User: A phenylalanine sits in a loop of my target, ADP-ribose pyrophosphatase from Spongiibacter, and an 89-residue minibinder is modelled against it.

Target sequence: MKKREQHRVAVIIKHHNDYLVCQLPGKTSSSKWEFPGDHIRDGEALSDAARRIAEKKLGMSVSKVGDVVFAADEAFVPLKESFFEVDATGPVNAPAYTDSAWCSLDDLLKLDMWLLDKTVVDILRNGSH

Starting binder sequence: MDDIELLKVVAEEILKASGVEPTKDDEEFQEKSKKRLELALKYLNKDGKKKFKELKEKYEKKKITKEEMYKFLKENAPILFESVERYLR

Modelled complex:
């Protein structure tokens, strides 16, 4: 029996004290906010996916792909997700999302986000000075 | 039947109906799934926890279906099924 494994990468982009989050489109996807991300492509390294997402999905200019902040397997489905710090600049142009926002960590605590994304917010809060 | 086992059965039935084969390949995957489901159960408020117990008793007595339990949990503890939603999108 063949498994259907999926692997997603999300990017954590910080400007000053604010982080980029994006709102999922529409009716069937609950309109949650998330750190923007996508599935990796066949044969794609995770860091290459992080760069691609920032450049192609968000329209930004990437200067550095940093470290994995958090990686986890989802419950009872074969889905993995890795959250990469990415240094990127320029305006956000993300047509796949309904909206985007630059939010402080305190603001992020108030958003309707996925459980994994909430975990990342907690990690970022505990690791900040 | 414990709460985590019931929730896994319900989630697996929905995945099968969507054409997805659930995976339980190793102890590490199952332990991570258990931790996620335990966290999701804590998401239920006091009224939701009470109603979950009542529905679980009815399910064990075969007085409600898996679909009825799924609908309740999706409406009252959507965080429990976030992984299914994210996998299927």
């Amino acid at each position: 029996m063949k498994k259907r494994e999926q692997h997603r990468v999300a990017v954590i982009i910080k400007h000053h004290n604010d982080y980029l989050v994006c709102q999922l489109p529409g009716k069937t996807s609950s309109s949650k906010w998330e750190f923007p991300g996508d599935h990796i492509r066949d044969g794609e390294a995770l860091s290459d996916a992080a760069r691609r997402i920032a450049e192609k999905k968000l329209g930004m200019s990437v200067s550095k792909v940093g470290d994995v902040v958090f990686a986890a397997d989802e419950a009872f489905v074969p889905l993995k997700e890795s959250f990469f710090e990415v240094d990127a600049t320029g305006p956000v142009n993300a047509p796949a999302y309904t909206d985007s926002a630059w939010c402080s960590l305190d603001d992020l605590l108030k958003l309707d986000m996925w459980l994994l994304d909430k975990t990342v917010v907690d990690i970022l809060r505990n690791g900040s000075h | 039947m414990d709460d985590i086992e019931l929730l896994k059965v319900v989630a697996e039935e929905i995945l099968k109906a969507s054409g997805v084969e659930p995976t339980k390949d190793d102890e590490e995957f199952q332990e991570k799934s258990k931790k996620r489901l335990e966290l999701a159960l804590k998401y239920l408020n006091k009224d939701g926890k009470k109603k979950f117990k009542e529905l679980k008793e009815k399910y064990e007595k075969k007085k409600i279906t898996k679909e009825e339990m799924y609908k309740f949990l999706k409406e009252n503890a959507p965080i429990l099924f976030e992984s299914v939603e994210r996998y299927l999108r």

Model: That is the target's Phe76. All structures and binding effects here are computed, with no binder made or tested. Each design is compared with the template, the best binder so far.

User: Does the binder substitution glutamate 82 to glutamine weaken the interaction?

Model: Yes, it is predicted to. In helix 5, glutamine keeps glutamate's packing on the target's Trp114 and its hydrogen bond to the Leu115 backbone, and also touches target Lys32. Losing a negative charge beside that lysine may be the cost.

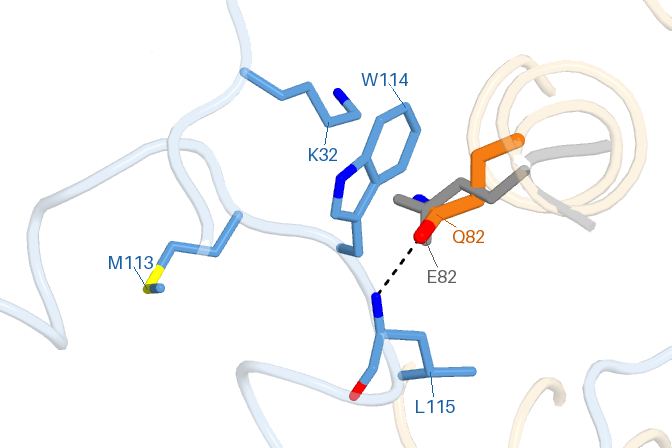
Glutamate 82 to glutamine, old side chain gray and new orange, with target Lys32, Trp114 and Leu115 in blue. Here and below, any dashes link polar atoms that lie close in one sampled model; the text counts only contacts that most of the models share.

User: Is a design with threonine 23 to tyrosine, phenylalanine 29 to valine, glutamate 85 to phenylalanine and tyrosine 87 to phenylalanine a poorer binder?

Model: Yes, far poorer in the prediction, with no reliable placement. In the template, binder Thr23 grazes the target's Phe76, Phe29 packs against it, Glu85 rests on target Trp114, and Tyr87 hydrogen-bonds to the target's Arg4 backbone. No single substitution can be blamed.

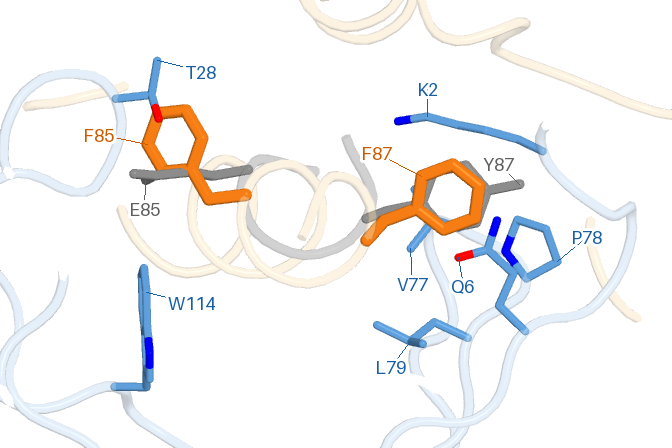
Glutamate 85 and tyrosine 87 to phenylalanine, with target Gln6, Leu79 and Trp114.

User: Does serine 33 to leucine bind more tightly or more loosely?

Model: More loosely, as modelled, and its position on the target becomes uncertain. This helix 2 serine lies against the target's Ala75, where leucine may be too bulky.

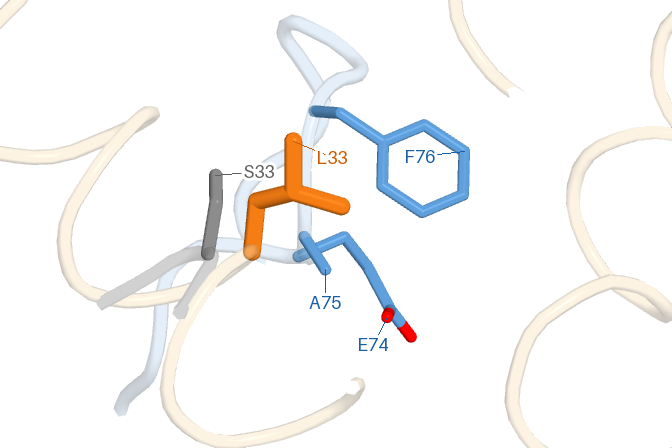
Serine 33 to leucine, overlaid on the earlier pose, with target Glu74, Ala75 and Phe76.

User: What's glutamate 82 to aspartate likely to do to binding?

Model: Likely enhance it, so this becomes the template. Aspartate keeps the charge and the contacts with target Trp114 and Leu115 on a shorter side chain, which may seat helix 5 better. Binder Ile79 gains target Lys118, and binder Arg86 pairs with target Asp117. Binder Arg89 reaches Trp114, leaving both a salt bridge with target Glu34 and the like charge of target Arg8.

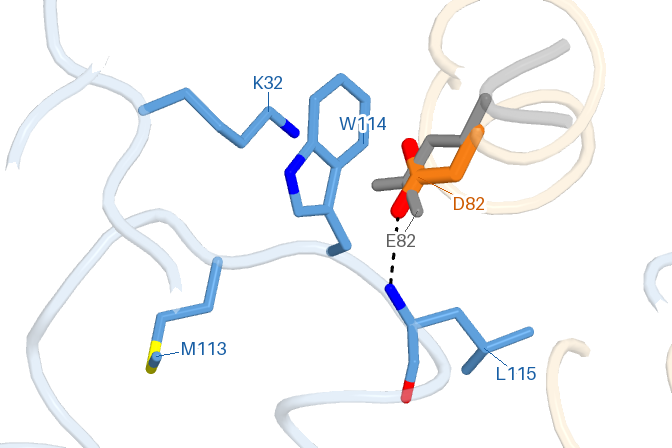
Glutamate 82 to aspartate, with target Lys32, Trp114 and Leu115.

User: Is it neutral to combine glutamate 21 to leucine, lysine 42 to arginine, serine 83 to alanine and arginine 89 to lysine?

Model: No, it is predicted to be very detrimental, and no dependable complex emerges. Binder positions 21 and 42 have little target contact in the template, while Ser83 hydrogen-bonds to the target's Ala75 backbone and Arg89 packs on target Leu24 and Trp114. Their separate effects are unknown.

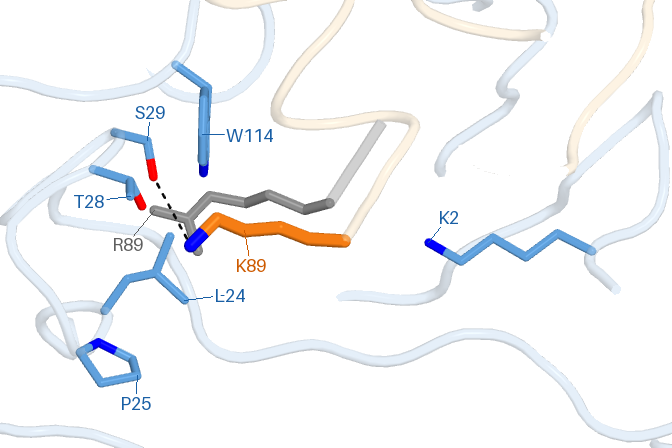
Arginine 89 to lysine, with target Leu24 and Trp114.

User: Does arginine 36 to asparagine weaken the interaction?

Model: Yes, the modelled interaction weakens greatly. From helix 2, arginine forms a salt bridge with the target's Glu74 and lies against Ala75 and Leu115. Asparagine only brushes them, apparently lacking the reach and charge. Binder Ser83 also loses its hydrogen bond to the target backbone.

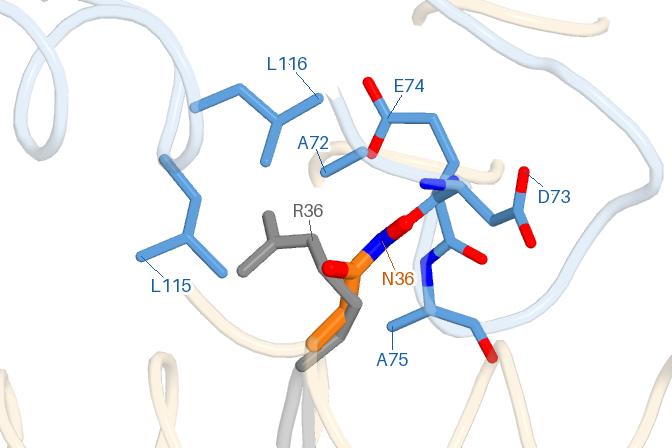
Arginine 36 to asparagine, with target Glu74, Ala75 and Leu115.

User: Do alanine 11 to glycine, glutamate 85 to arginine, tyrosine 87 to glutamate and arginine 89 to methionine make a poorer binder?

Model: Yes, a far poorer one is predicted, without a trustworthy pose. In the template, binder Ala11 touches target Phe76, and Tyr87 covers target Val77, Pro78 and Leu79. Glycine can loosen helix 1, and glutamate suits that hydrophobic patch badly, but the substitutions near target Trp114, at 85 and 89, could also contribute.

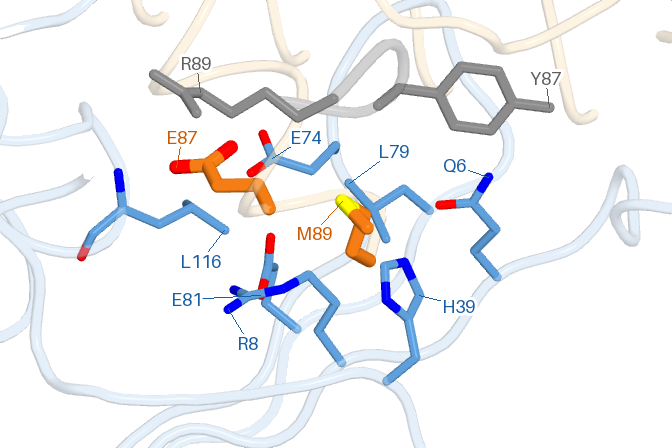
Tyrosine 87 to glutamate and arginine 89 to methionine, overlaid on the earlier pose, with target Gln6, Arg8 and Leu79.

User: Is binding tighter or looser with aspartate 82 to tryptophan?

Model: Much looser, by prediction, and the binder finds no convincing position. A large, uncharged ring probably cannot reproduce aspartate's fit against the target's Trp114 and its hydrogen bond to the Leu115 backbone.

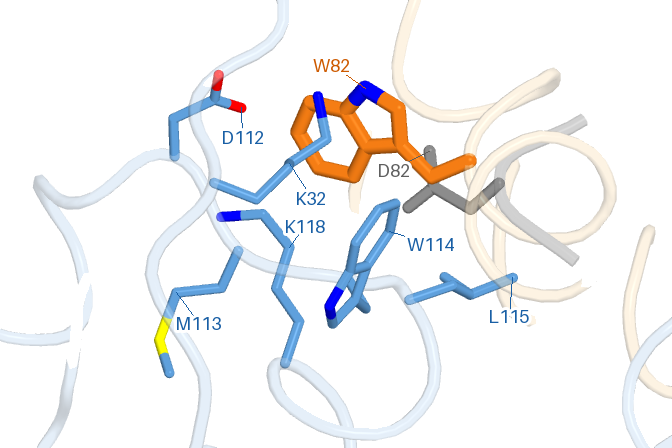
Aspartate 82 to tryptophan, with target Trp114, Leu115 and Lys118.

User: What are valine 10 to isoleucine, lysine 24 to tyrosine, lysine 32 to arginine and serine 83 to alanine likely to do?

Model: Likely enhance binding, and all four enter the template. In a binder loop, Tyr24 reaches the target's Pro78, which lysine does not. Binder Arg32 keeps the salt bridge to target Asp73 and adds a hydrogen bond to the Glu74 backbone. Binder Ala83 gives up serine's bond to the target's Ala75 backbone, but binder Ser33 now makes one. Position 10 has no steady contact either way. The credit cannot be divided.

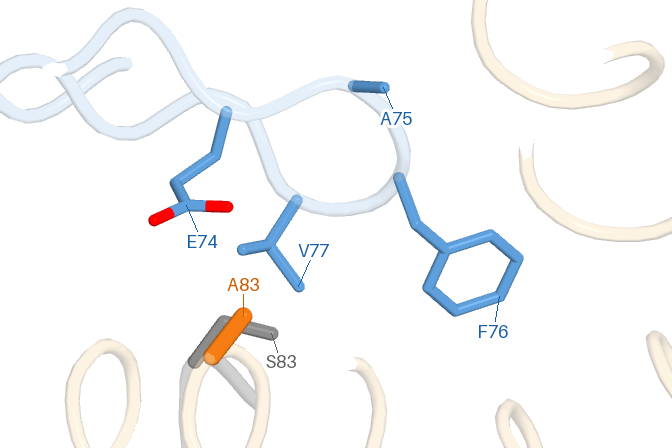
Serine 83 to alanine, with target Glu74, Ala75 and Phe76.

User: Is isoleucine 79 to glutamate neutral?

Model: No, it's computed to be detrimental. Both side chains merely graze the target's Leu115 from helix 5, so the contacts do not explain the loss.

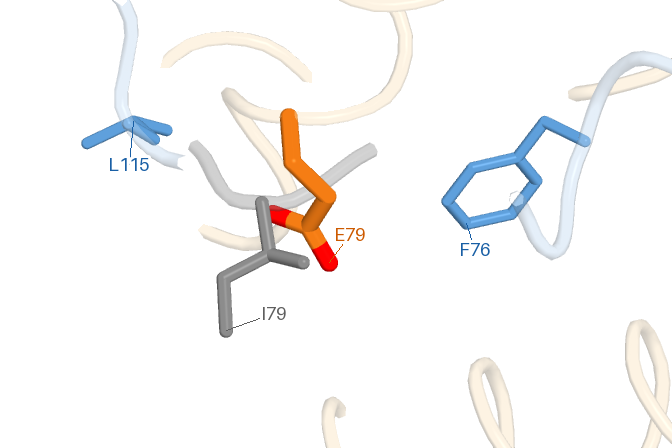
Isoleucine 79 to glutamate, with target Phe76 and Leu115.

User: Do tyrosine 24 to lysine, arginine 32 to lysine, aspartate 82 to glutamate and alanine 83 to serine weaken the interaction?

Model: Yes, greatly, in the model. These restore the starting residues. Binder position 24 loses target Pro78, while 32 and 82 lose hydrogen bonds to the target backbone at Glu74 and Leu116, respectively. Position 83 still touches Glu74. A new salt bridge from binder Glu82 to target Lys32 apparently cannot compensate.

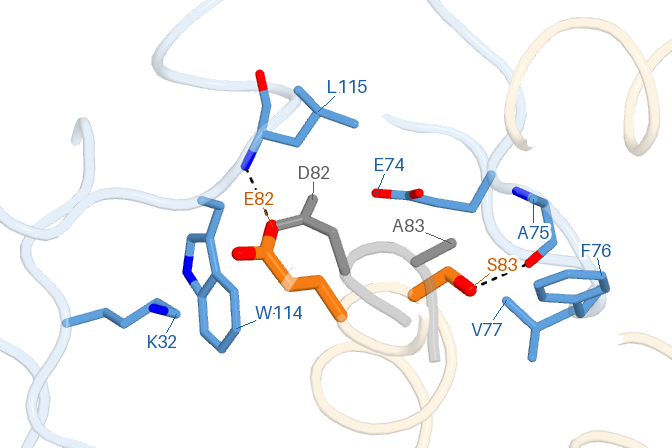
Aspartate 82 to glutamate and alanine 83 to serine, with target Lys32, Glu74 and Trp114.

User: Does phenylalanine 29 to arginine give a poorer binder?

Model: Yes, far poorer, as predicted. The helix 2 ring lies along the target loop from Ala75 to Pro78. Arginine trades that packing for salt bridges with target Glu5 and Asp73 and a hydrogen bond to the Glu74 backbone. Nonpolar coverage seems worth more here.

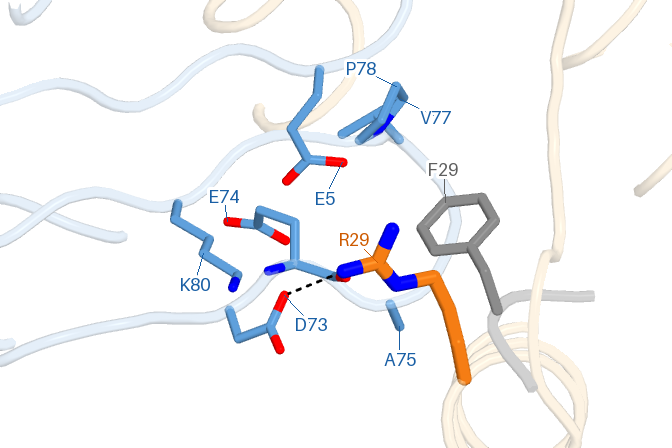
Phenylalanine 29 to arginine, with target Glu5, Asp73 and Pro78.

User: Does alanine 77 to methionine bind more tightly or more loosely?

Model: More tightly, in the prediction, making it the template. Neither residue steadily contacts the target from this binder loop, so the effect is presumably indirect. Binder Glu21 and Tyr24 gain target Lys3 and Glu5, respectively, while binder Phe29 leaves target Phe76 and binder Arg32 loses its salt bridge to target Asp73. These mixed shifts give no clear explanation.

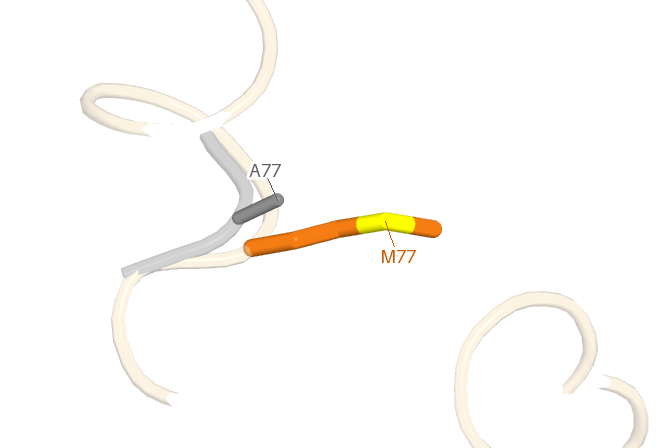
Alanine 77 to methionine, with no target residue near enough to draw.

User: What's phenylalanine 29 to arginine likely to do on this template?

Model: Likely diminish binding sharply. Arginine hydrogen-bonds to the target backbone at Glu74 and Val77 but gives up the ring's packing on Ala75, Val77 and Pro78. Binder Tyr24 also loses target Lys3 and Arg4. Again, polar bonds seem a poor replacement.

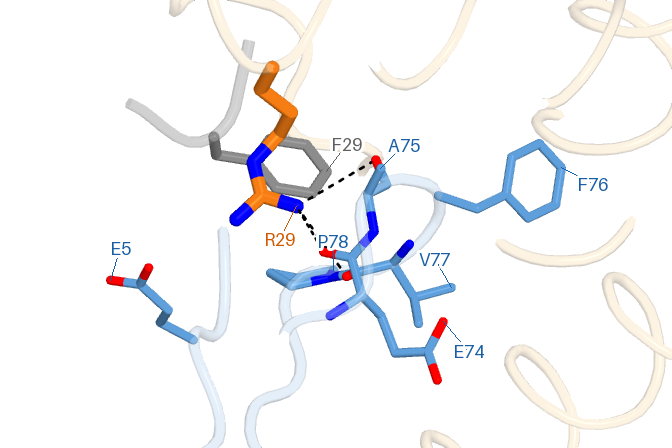
Phenylalanine 29 to arginine, with target Glu74, Val77 and Pro78.

User: Is tyrosine 70 to lysine neutral?

Model: Yes, about neutral as modelled, and the template stays. Neither side chain has a lasting target contact from helix 4.

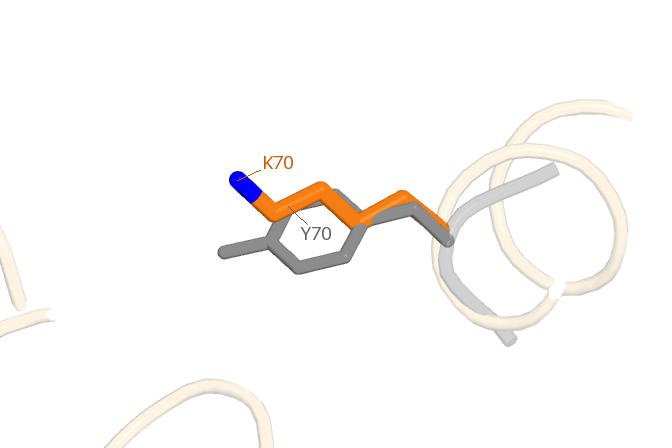
Tyrosine 70 to lysine, with no target residue close enough to show.

User: Does phenylalanine 29 to serine weaken the interaction?

Model: Yes, a large weakening is predicted. Serine keeps none of the ring's packing on the target's Ala75, Val77 and Pro78. With both a small polar residue and a long charged one faring badly, the missing hydrophobic surface is the likely cause.

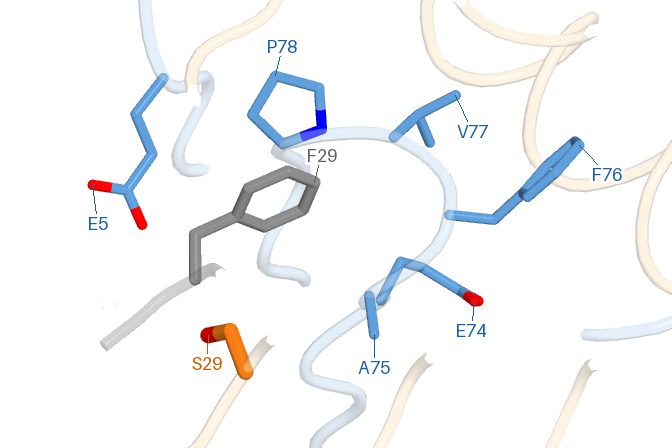
Phenylalanine 29 to serine, with target Ala75, Val77 and Pro78.

User: Do glutamate 21 to arginine, arginine 36 to lysine, proline 78 to valine and arginine 86 to aspartate make a poorer binder?

Model: Yes, far poorer by prediction, with the pose left uncertain. In the template, binder Glu21 touches target Lys3, Arg36 hydrogen-bonds to the target's Asp73 backbone, and Pro78 grazes target Leu115. Binder Arg86 pairs with target Glu74 and Glu81, which would probably repel aspartate, though that substitution is not isolated.

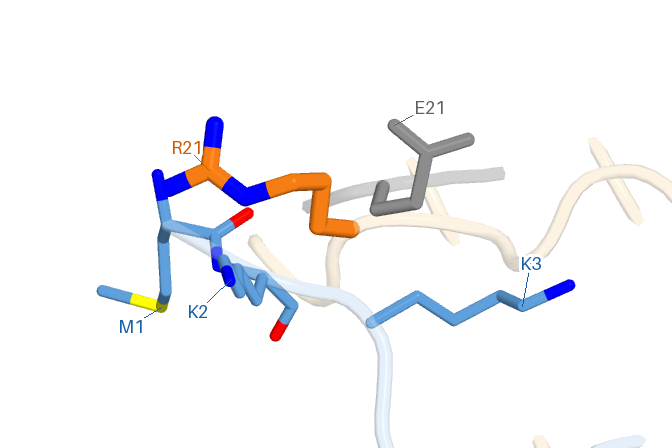
Glutamate 21 to arginine, overlaid on the earlier pose, with target Met1, Lys2 and Lys3.

User: Which design is best overall?

Model: The template carrying Ile10, Tyr24, Arg32, Met77, Asp82 and Ala83. It is predicted to bind far better than the start, with a confidently modelled interface.

Its sequence: MDDIELLKVIAEEILKASGVEPTYDDEEFQERSKKRLELALKYLNKDGKKKFKELKEKYEKKKITKEEMYKFLKENMPILFDAVERYLR

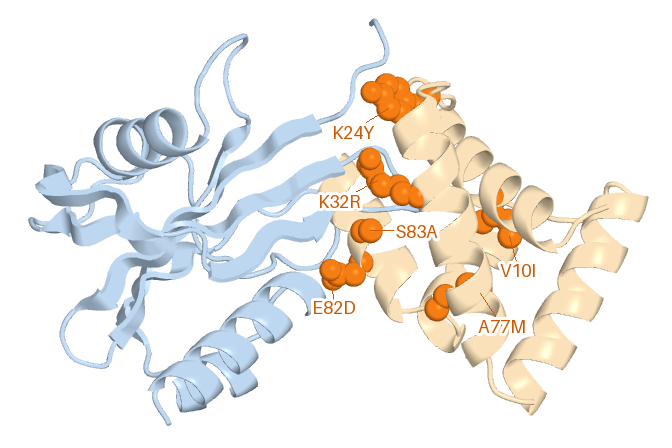
The final complex, target pale blue and binder pale orange, with side chains that differ from the start as orange spheres.

User: What does this target want from a binder?

Model: The predictions favor hydrophobic cover for the target's Ala75 to Leu79 loop. Binder Phe29 is best supported, joined by Tyr24 and Tyr87, while Ala11, Leu37, Leu73, Leu80 and Val84 surround target Phe76.

They also favor a short acidic residue at binder position 82, hydrogen-bonding to the target's Leu115 and Leu116 backbone beside Trp114, and a small one at 33. Arginines at 32, 36 and 86 face the target's acidic Glu5, Asp73, Glu74 and Glu81, though only 36 is varied alone.

They disfavor polar replacements at binder position 29, bulk at 33, asparagine at 36, glutamate at 79, and uncharged or large residues at 82. New salt bridges do not appear to repay lost hydrophobic packing.